# A nanobody against a DUF5519 family protein

A phenylalanine set in a strand is the only aromatic residue in the target patch considered here, which otherwise consists of helices and loops. The target is a DUF5519 family protein from Xanthomonadales, possibly a single domain of it, and the binder is a 115-residue nanobody. Every structure and outcome described here is a computational prediction, with nothing measured.

Target sequence: MHALRDTLSRRLRELGVEERAWPGRDDGFASLHFRGKEFAHFHHWSEIDIRLGKDVIKRERLVRAAPSKVHPDRASGSPWFEIALNSTADVDEALRLVKLVVASMERKA

Starting nanobody: QVQLVESGGGLVQAGGSLRLSCAASGFTSRIVLTAWYRQAPGKEREWVAAIFTSGRYTKYADSVKGRFTISRDNAKNTVYLQMNSLKPEDTAVYYCYVLATPDYWGQGTQVTVSA

Residues are numbered sequentially along each chain, not by an antibody scheme. Each mutant is made from, and compared with, the best design so far, called the template.

## R30F

The binder's Arg30 lies in CDR1 and has no contacts to assign, because the starting design has no reliable docked position. What does phenylalanine do here?

Result: The mutant is strongly favored by the calculation and becomes the template. Phe30 packs against the target's Glu106 and Arg107. A flat ring probably suits the carbon-rich stems of these side chains, whereas arginine would put one positive charge beside another.

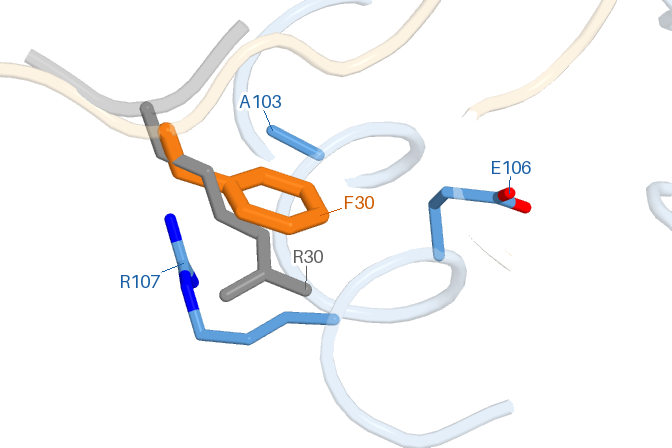
R30F beside target Ala103, Glu106 and Arg107, with the old side chain in gray, the new one in orange and target residues in blue. Throughout, dashed lines are the polar contacts of just the one model drawn; the description keeps to bonds found in a majority of the models.

## L99W

In CDR3, the binder's Leu99 rests against the target's Lys99. How does the larger tryptophan compare?

Result: It comes out behind in the prediction. Trp99 keeps the lysine contact and also reaches the target's Leu15 and Val102. The added contacts do not explain the setback, though leucine may simply fit the space better.

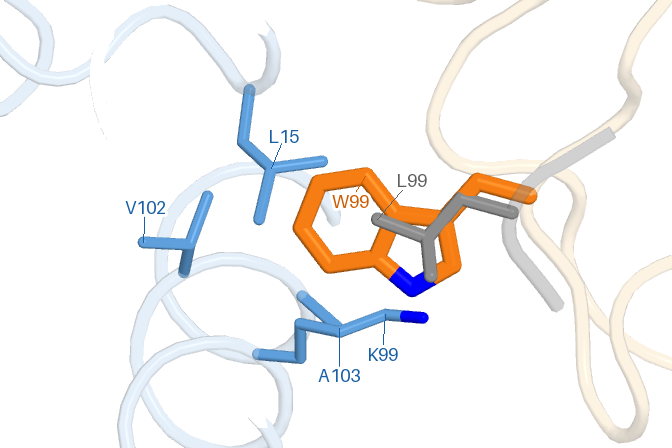
L99W with target Leu15, Lys99, Val102 and Ala103.

## V32L

Val32 of the binder's CDR1 nestles against the target's helical Val102, Ala103 and Glu106. What follows from lengthening it to leucine?

Result: The calculation heavily disfavors the mutation, and no dependable complex emerges. Valine probably fits so closely against the helix that a longer side chain lacks room.

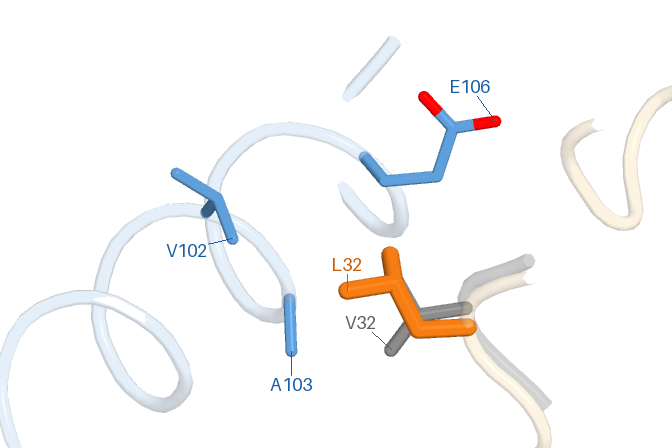
V32L with target Val102, Ala103 and Glu106.

## Y97F

The binder's Tyr97, in CDR3, only grazes the target's Lys99. Phenylalanine keeps the ring and drops the hydroxyl. How does it fare?

Result: This mutant falls far behind in the prediction, with no trustworthy binding position. Such a faint contact cannot account for so large an effect, so the hydroxyl may have a role that the interface contacts do not reveal.

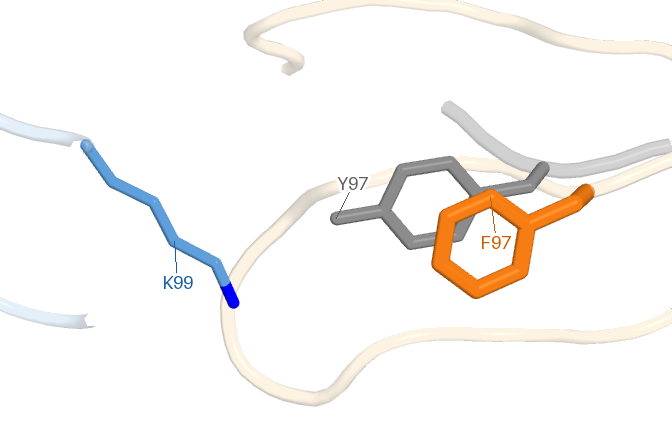
Y97F with target Lys99.

## L33V

Leu33 in the binder's CDR1 makes a hydrophobic contact with the target's Leu15. What happens with the shorter valine?

Result: Valine is strongly disfavored by the calculation, and the docking becomes uncertain. The contact may depend on leucine's reach and shape, since valine is shorter and branches next to the backbone.

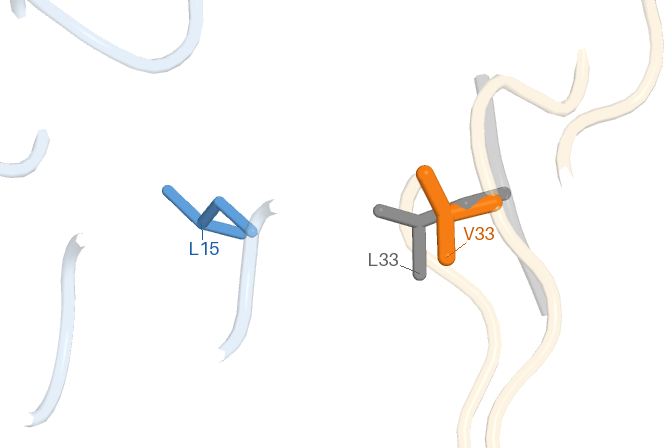
L33V with target Leu15.

## S54W

The binder's Ser54, in CDR2, hydrogen-bonds to the target's Arg35 and Glu106, with a backbone bond to Glu106 as well. What is the effect of tryptophan?

Result: The prediction puts it far behind and finds no convincing arrangement of the two proteins. Tryptophan removes the hydroxyl and probably crowds a polar junction suited to a small residue.

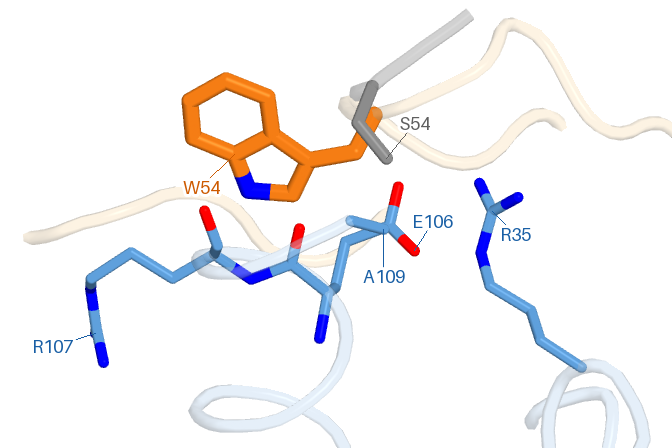
S54W laid onto the earlier design's pose, with target Arg35, Glu106, Arg107 and Ala109.

## Y97Q

Glutamine offers a polar amide in place of the binder's Tyr97, which brushes the target's Lys99. How does this exchange turn out?

Result: The mutant is heavily disfavored by the calculation, which cannot place it reliably. Neither a polar group nor a ring alone replaces tyrosine, suggesting that this position needs both.

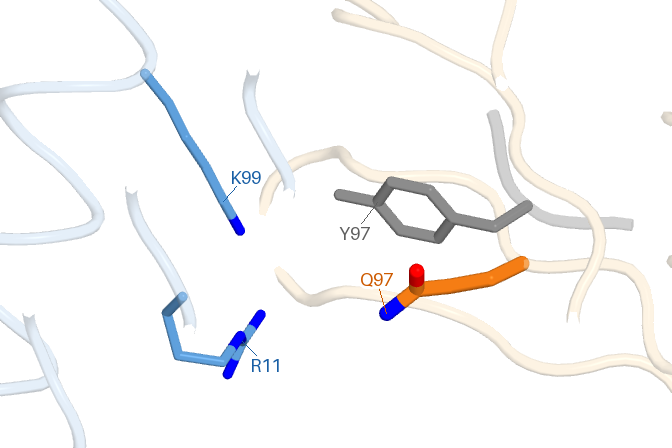
Y97Q with target Arg11 and Lys99.

## F30L

The binder's Phe30 lies against the target's Glu106 and Arg107. Leucine is also hydrophobic, but not aromatic. Where does it land?

Result: It lands far behind in the prediction, without a settled position on the target. Hydrophobicity alone seems insufficient, and the broad face of the ring is probably what suits these long side chains.

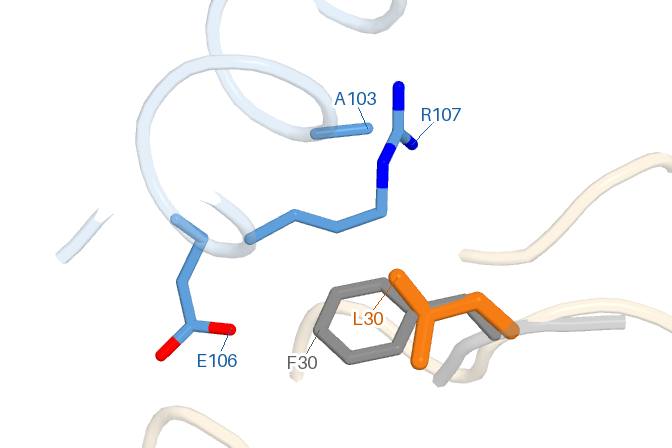
F30L with target Ala103, Glu106 and Arg107.

## L33I

Isoleucine has the same atoms as the binder's Leu33, which packs against the target's Leu15. What does the different branching do?

Result: The calculation disfavors it. Ile33 still meets Leu15, but the binder's Phe30 loses its packing against target Glu106, and its Ser54 loses the hydrogen bond to target Arg35. As with valine, branching beside the backbone may disturb how the binder sits.

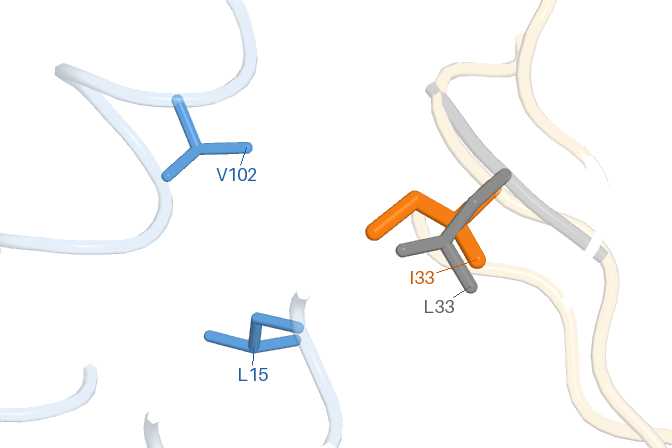
L33I with target Leu15 and Val102.

## F52I

From CDR2, the binder's Phe52 spans the target's Leu15, Phe34 and Glu106. How does isoleucine perform in its place?

Result: The mutant trails far behind in the prediction, and no credible complex forms. The ring bridges two helices and a strand, a spread that the smaller isoleucine probably cannot cover.

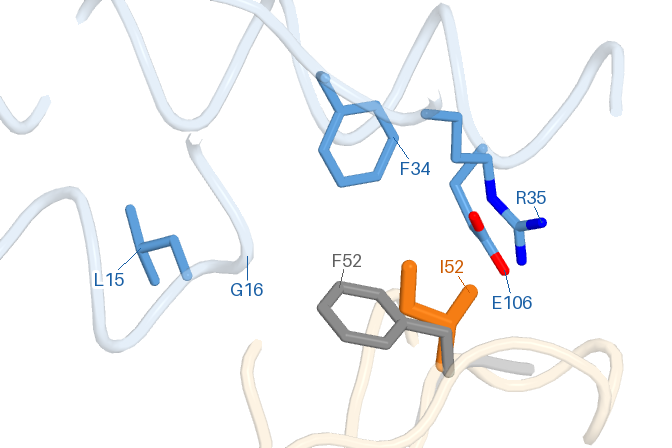
F52I laid onto the earlier design's pose, with target Leu15, Gly16, Phe34, Arg35 and Glu106.

## L99V

The binder's Leu99, which leans on the target's Lys99, is shortened to valine. What does the calculation make of it?

Result: The mutation is disfavored. Val99 touches the target's Leu15 and Lys99, and the binder shifts, gaining a salt bridge from its Asp103 to target Arg11. Meanwhile, binder Phe30 and Val32 stop packing on target Glu106, and binder Trp47 leaves target Glu14. With both larger and smaller replacements behind, leucine may seat the binder best.

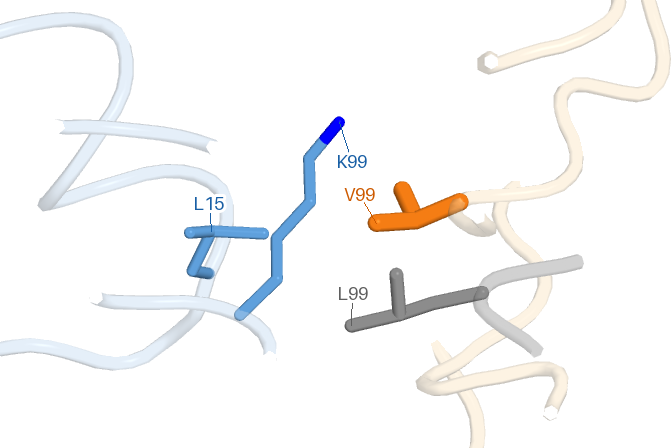
L99V with target Leu15 and Lys99.

## Y57K

Tyr57 in the binder's CDR2 packs against the target's Phe34 and Arg35. What comes of putting lysine there?

Result: The mutant comes out about level in the prediction, and the template is kept. Lys57 makes no lasting contact with the target, and the hydrogen bond from binder Ser54 to target Arg35 disappears. These interactions therefore appear dispensable in this setting.

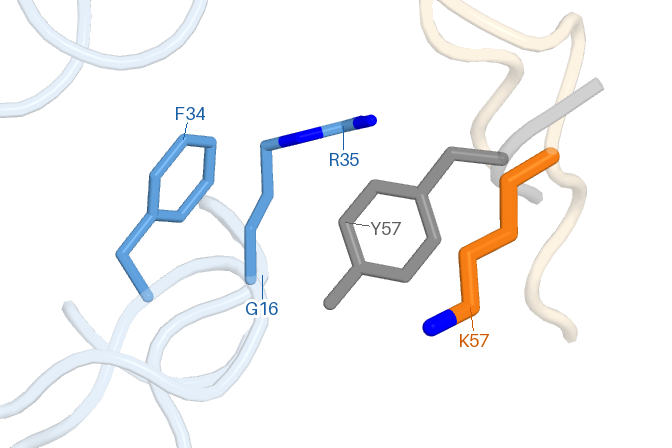
Y57K with target Gly16, Phe34 and Arg35.

## P102S

The binder's Pro102 sits in CDR3 and has no persistent contact with the target. How does serine compare?

Result: Serine comes out far ahead in the prediction, and the template now carries R30F/P102S. Ser102 makes no persistent contact either, so direct interactions do not explain the gain. Removing proline's backbone constraint may let the loop settle more favorably.

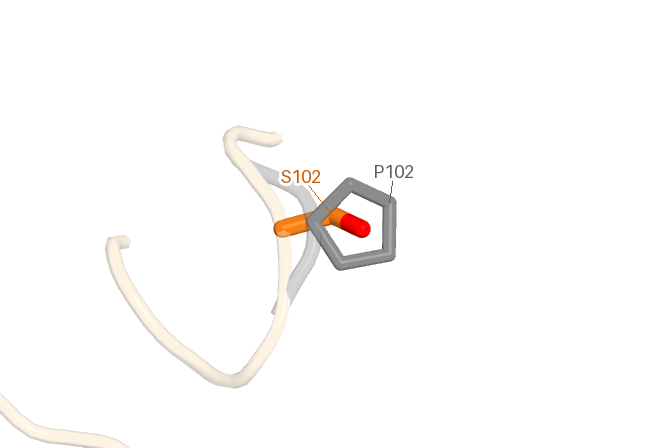
P102S, with no target residue close enough to be drawn.

## F52N

In this template, the binder's Phe52 covers the target's Leu15, Gly16, Phe34 and Glu106. What does the small, polar asparagine do there?

Result: The calculation strongly disfavors it. Asn52 only skims the target's Arg35 and Glu106, the binder shifts, and its Thr53 and Ser54 lose their backbone hydrogen bonds to Glu106. Together with the isoleucine mutant, this suggests that the ring both fills the hydrophobic patch and positions CDR2.

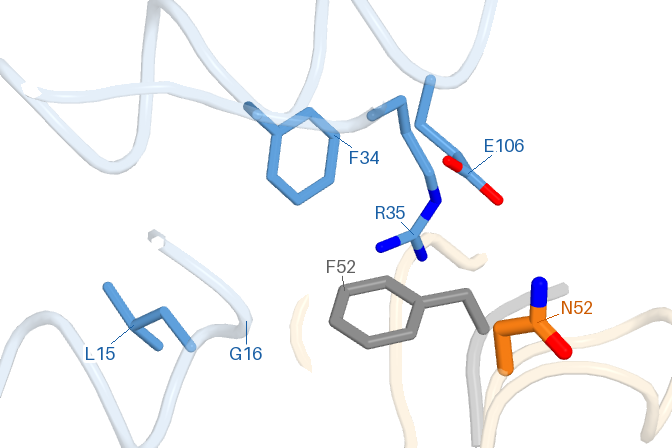
F52N with target Leu15, Gly16, Phe34, Arg35 and Glu106.

## Y97R

The binder's Tyr97 still makes only a glancing contact with the target's Lys99. How does arginine fare?

Result: It ends up far behind in the prediction. Arg97 brings a positive charge close to that lysine, which probably causes repulsion. Charge cannot be the whole explanation at this position, since neutral phenylalanine and glutamine also fall far behind.

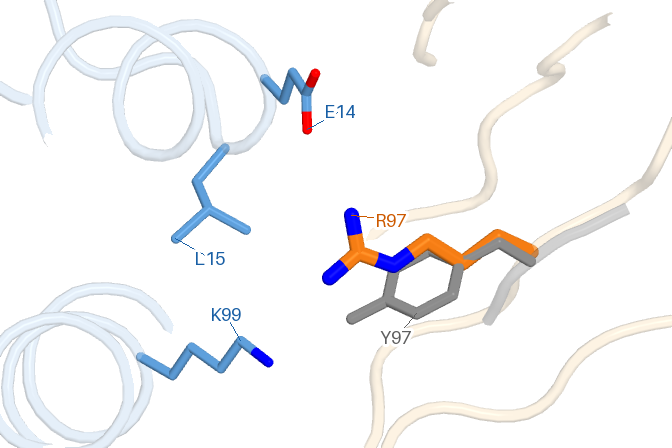
Y97R with target Glu14, Leu15 and Lys99.

## K59N

Lys59 in the binder's CDR2 lightly touches Gly16, in a target loop. What is the outcome with the shorter, neutral asparagine?

Result: The mutant is disfavored by the calculation. Asn59 has no stable contact with the target. Losing so light a touch explains little, although lysine's length or charge may help near the target's acidic residues.

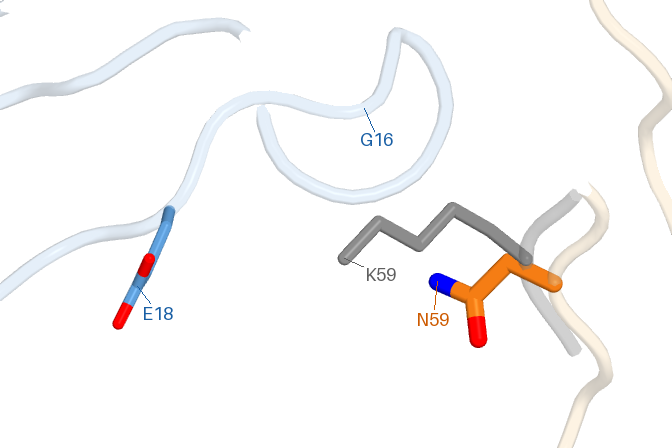
K59N with target Gly16 and Glu18.

## D103Y

The binder's Asp103, in CDR3, forms a salt bridge with the target's Lys99. What happens when tyrosine takes its place?

Result: The prediction leaves this mutant far behind, with no reliable docking. The lost charge pairing is a likely cause, though the added bulk may contribute too.

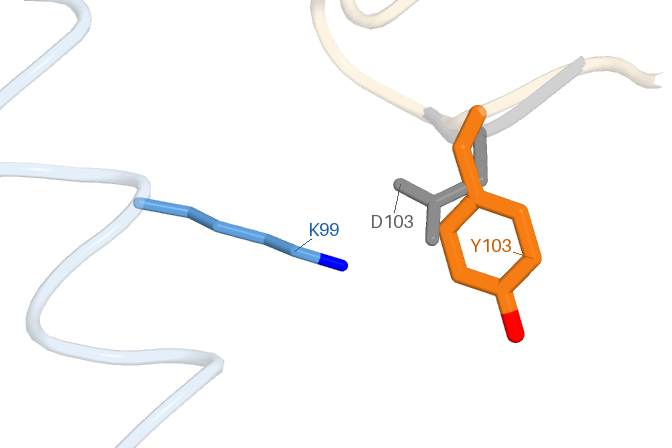
D103Y laid onto the earlier design's pose, with target Lys99.

## F30Y

Tyrosine adds a hydroxyl to the binder's Phe30, whose ring packs against the target's Glu106 and Arg107. How is the addition received?

Result: It is disfavored by the calculation. Tyr30 keeps the contact with Arg107 but loses the one with Glu106. The ring seems to preserve a docking that leucine could not, while the hydroxyl may nudge it out of place.

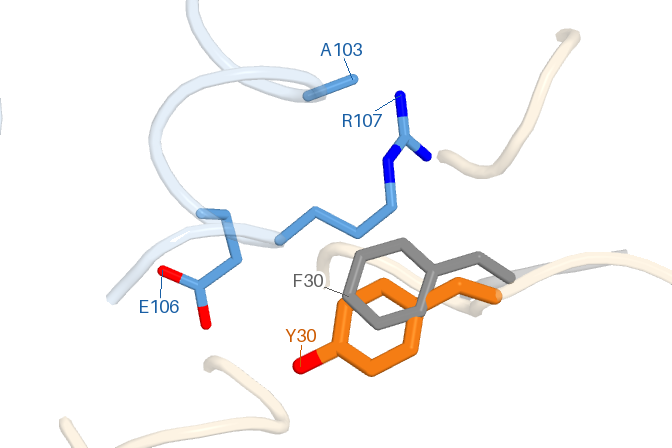
F30Y with target Ala103, Glu106 and Arg107.

## Y57D

Aspartate replaces the binder's Tyr57, which rests on the target's Phe34 and Arg35. How does an acidic residue fare here?

Result: It comes out behind in the prediction. Asp57 forms a salt bridge with Arg35 and gives up the ring's packing. Lysine lost that packing at no clear cost in the earlier template, so the contacts alone do not explain the outcome. The new charge pair may not repay the cost of stripping water from aspartate.

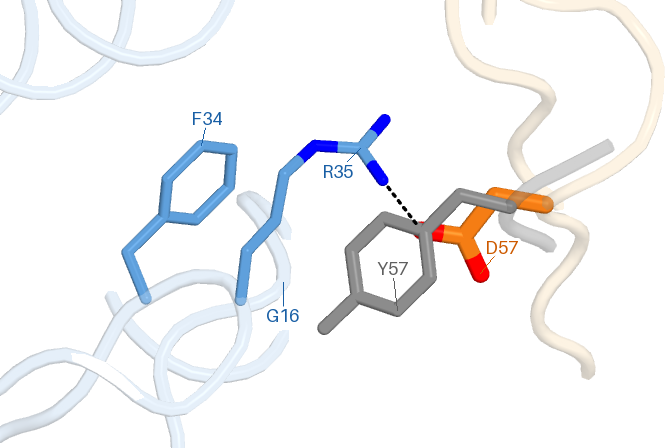
Y57D with target Gly16, Phe34 and Arg35.

## The best design and what the target wants

The best design carries R30F/P102S. It comes out far ahead of the starting nanobody in the prediction, and its modelled interface is moderately confident.

Final nanobody: QVQLVESGGGLVQAGGSLRLSCAASGFTSFIVLTAWYRQAPGKEREWVAAIFTSGRYTKYADSVKGRFTISRDNAKNTVYLQMNSLKPEDTAVYYCYVLATSDYWGQGTQVTVSA

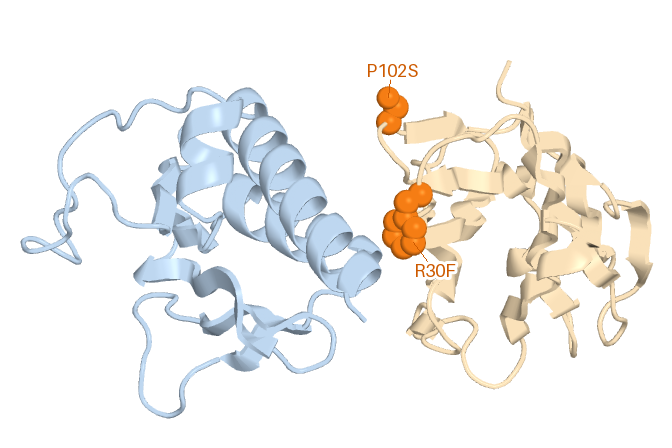
The whole final complex, with the target in pale blue, the binder in pale orange and the side chains that differ from the start as orange spheres.

The predictions favor a binder that surrounds the target's Glu106. They prefer phenylalanine at binder position 30, against Glu106 and Arg107, and again at 52, reaching across Leu15, Gly16, Phe34 and Glu106. The binder's compact Val32 fits against the helix, while its Thr53 and small, polar Ser54 supply hydrogen bonds to Glu106.

Around this core, the calculation favors leucine at binder position 33, against target Leu15, and both Leu99 and the acidic Asp103 against target Lys99. It also prefers the binder's Tyr97 and Lys59, and serine over proline at 102, for reasons their contacts leave unclear. The framework's Tyr37 and Trp47 meet target Glu14 but are untested. Binder position 57 tolerates lysine, though aspartate is disfavored.

The predictions argue against extra bulk at binder positions 32, 54 and 99, branching beside the backbone at 33 and 99, loss of the ring at 30 or 52, and replacing Tyr97 or Asp103. They favor preserving the close fit around the target's Glu106 and Leu15 over adding contacts or salt bridges for their own sake.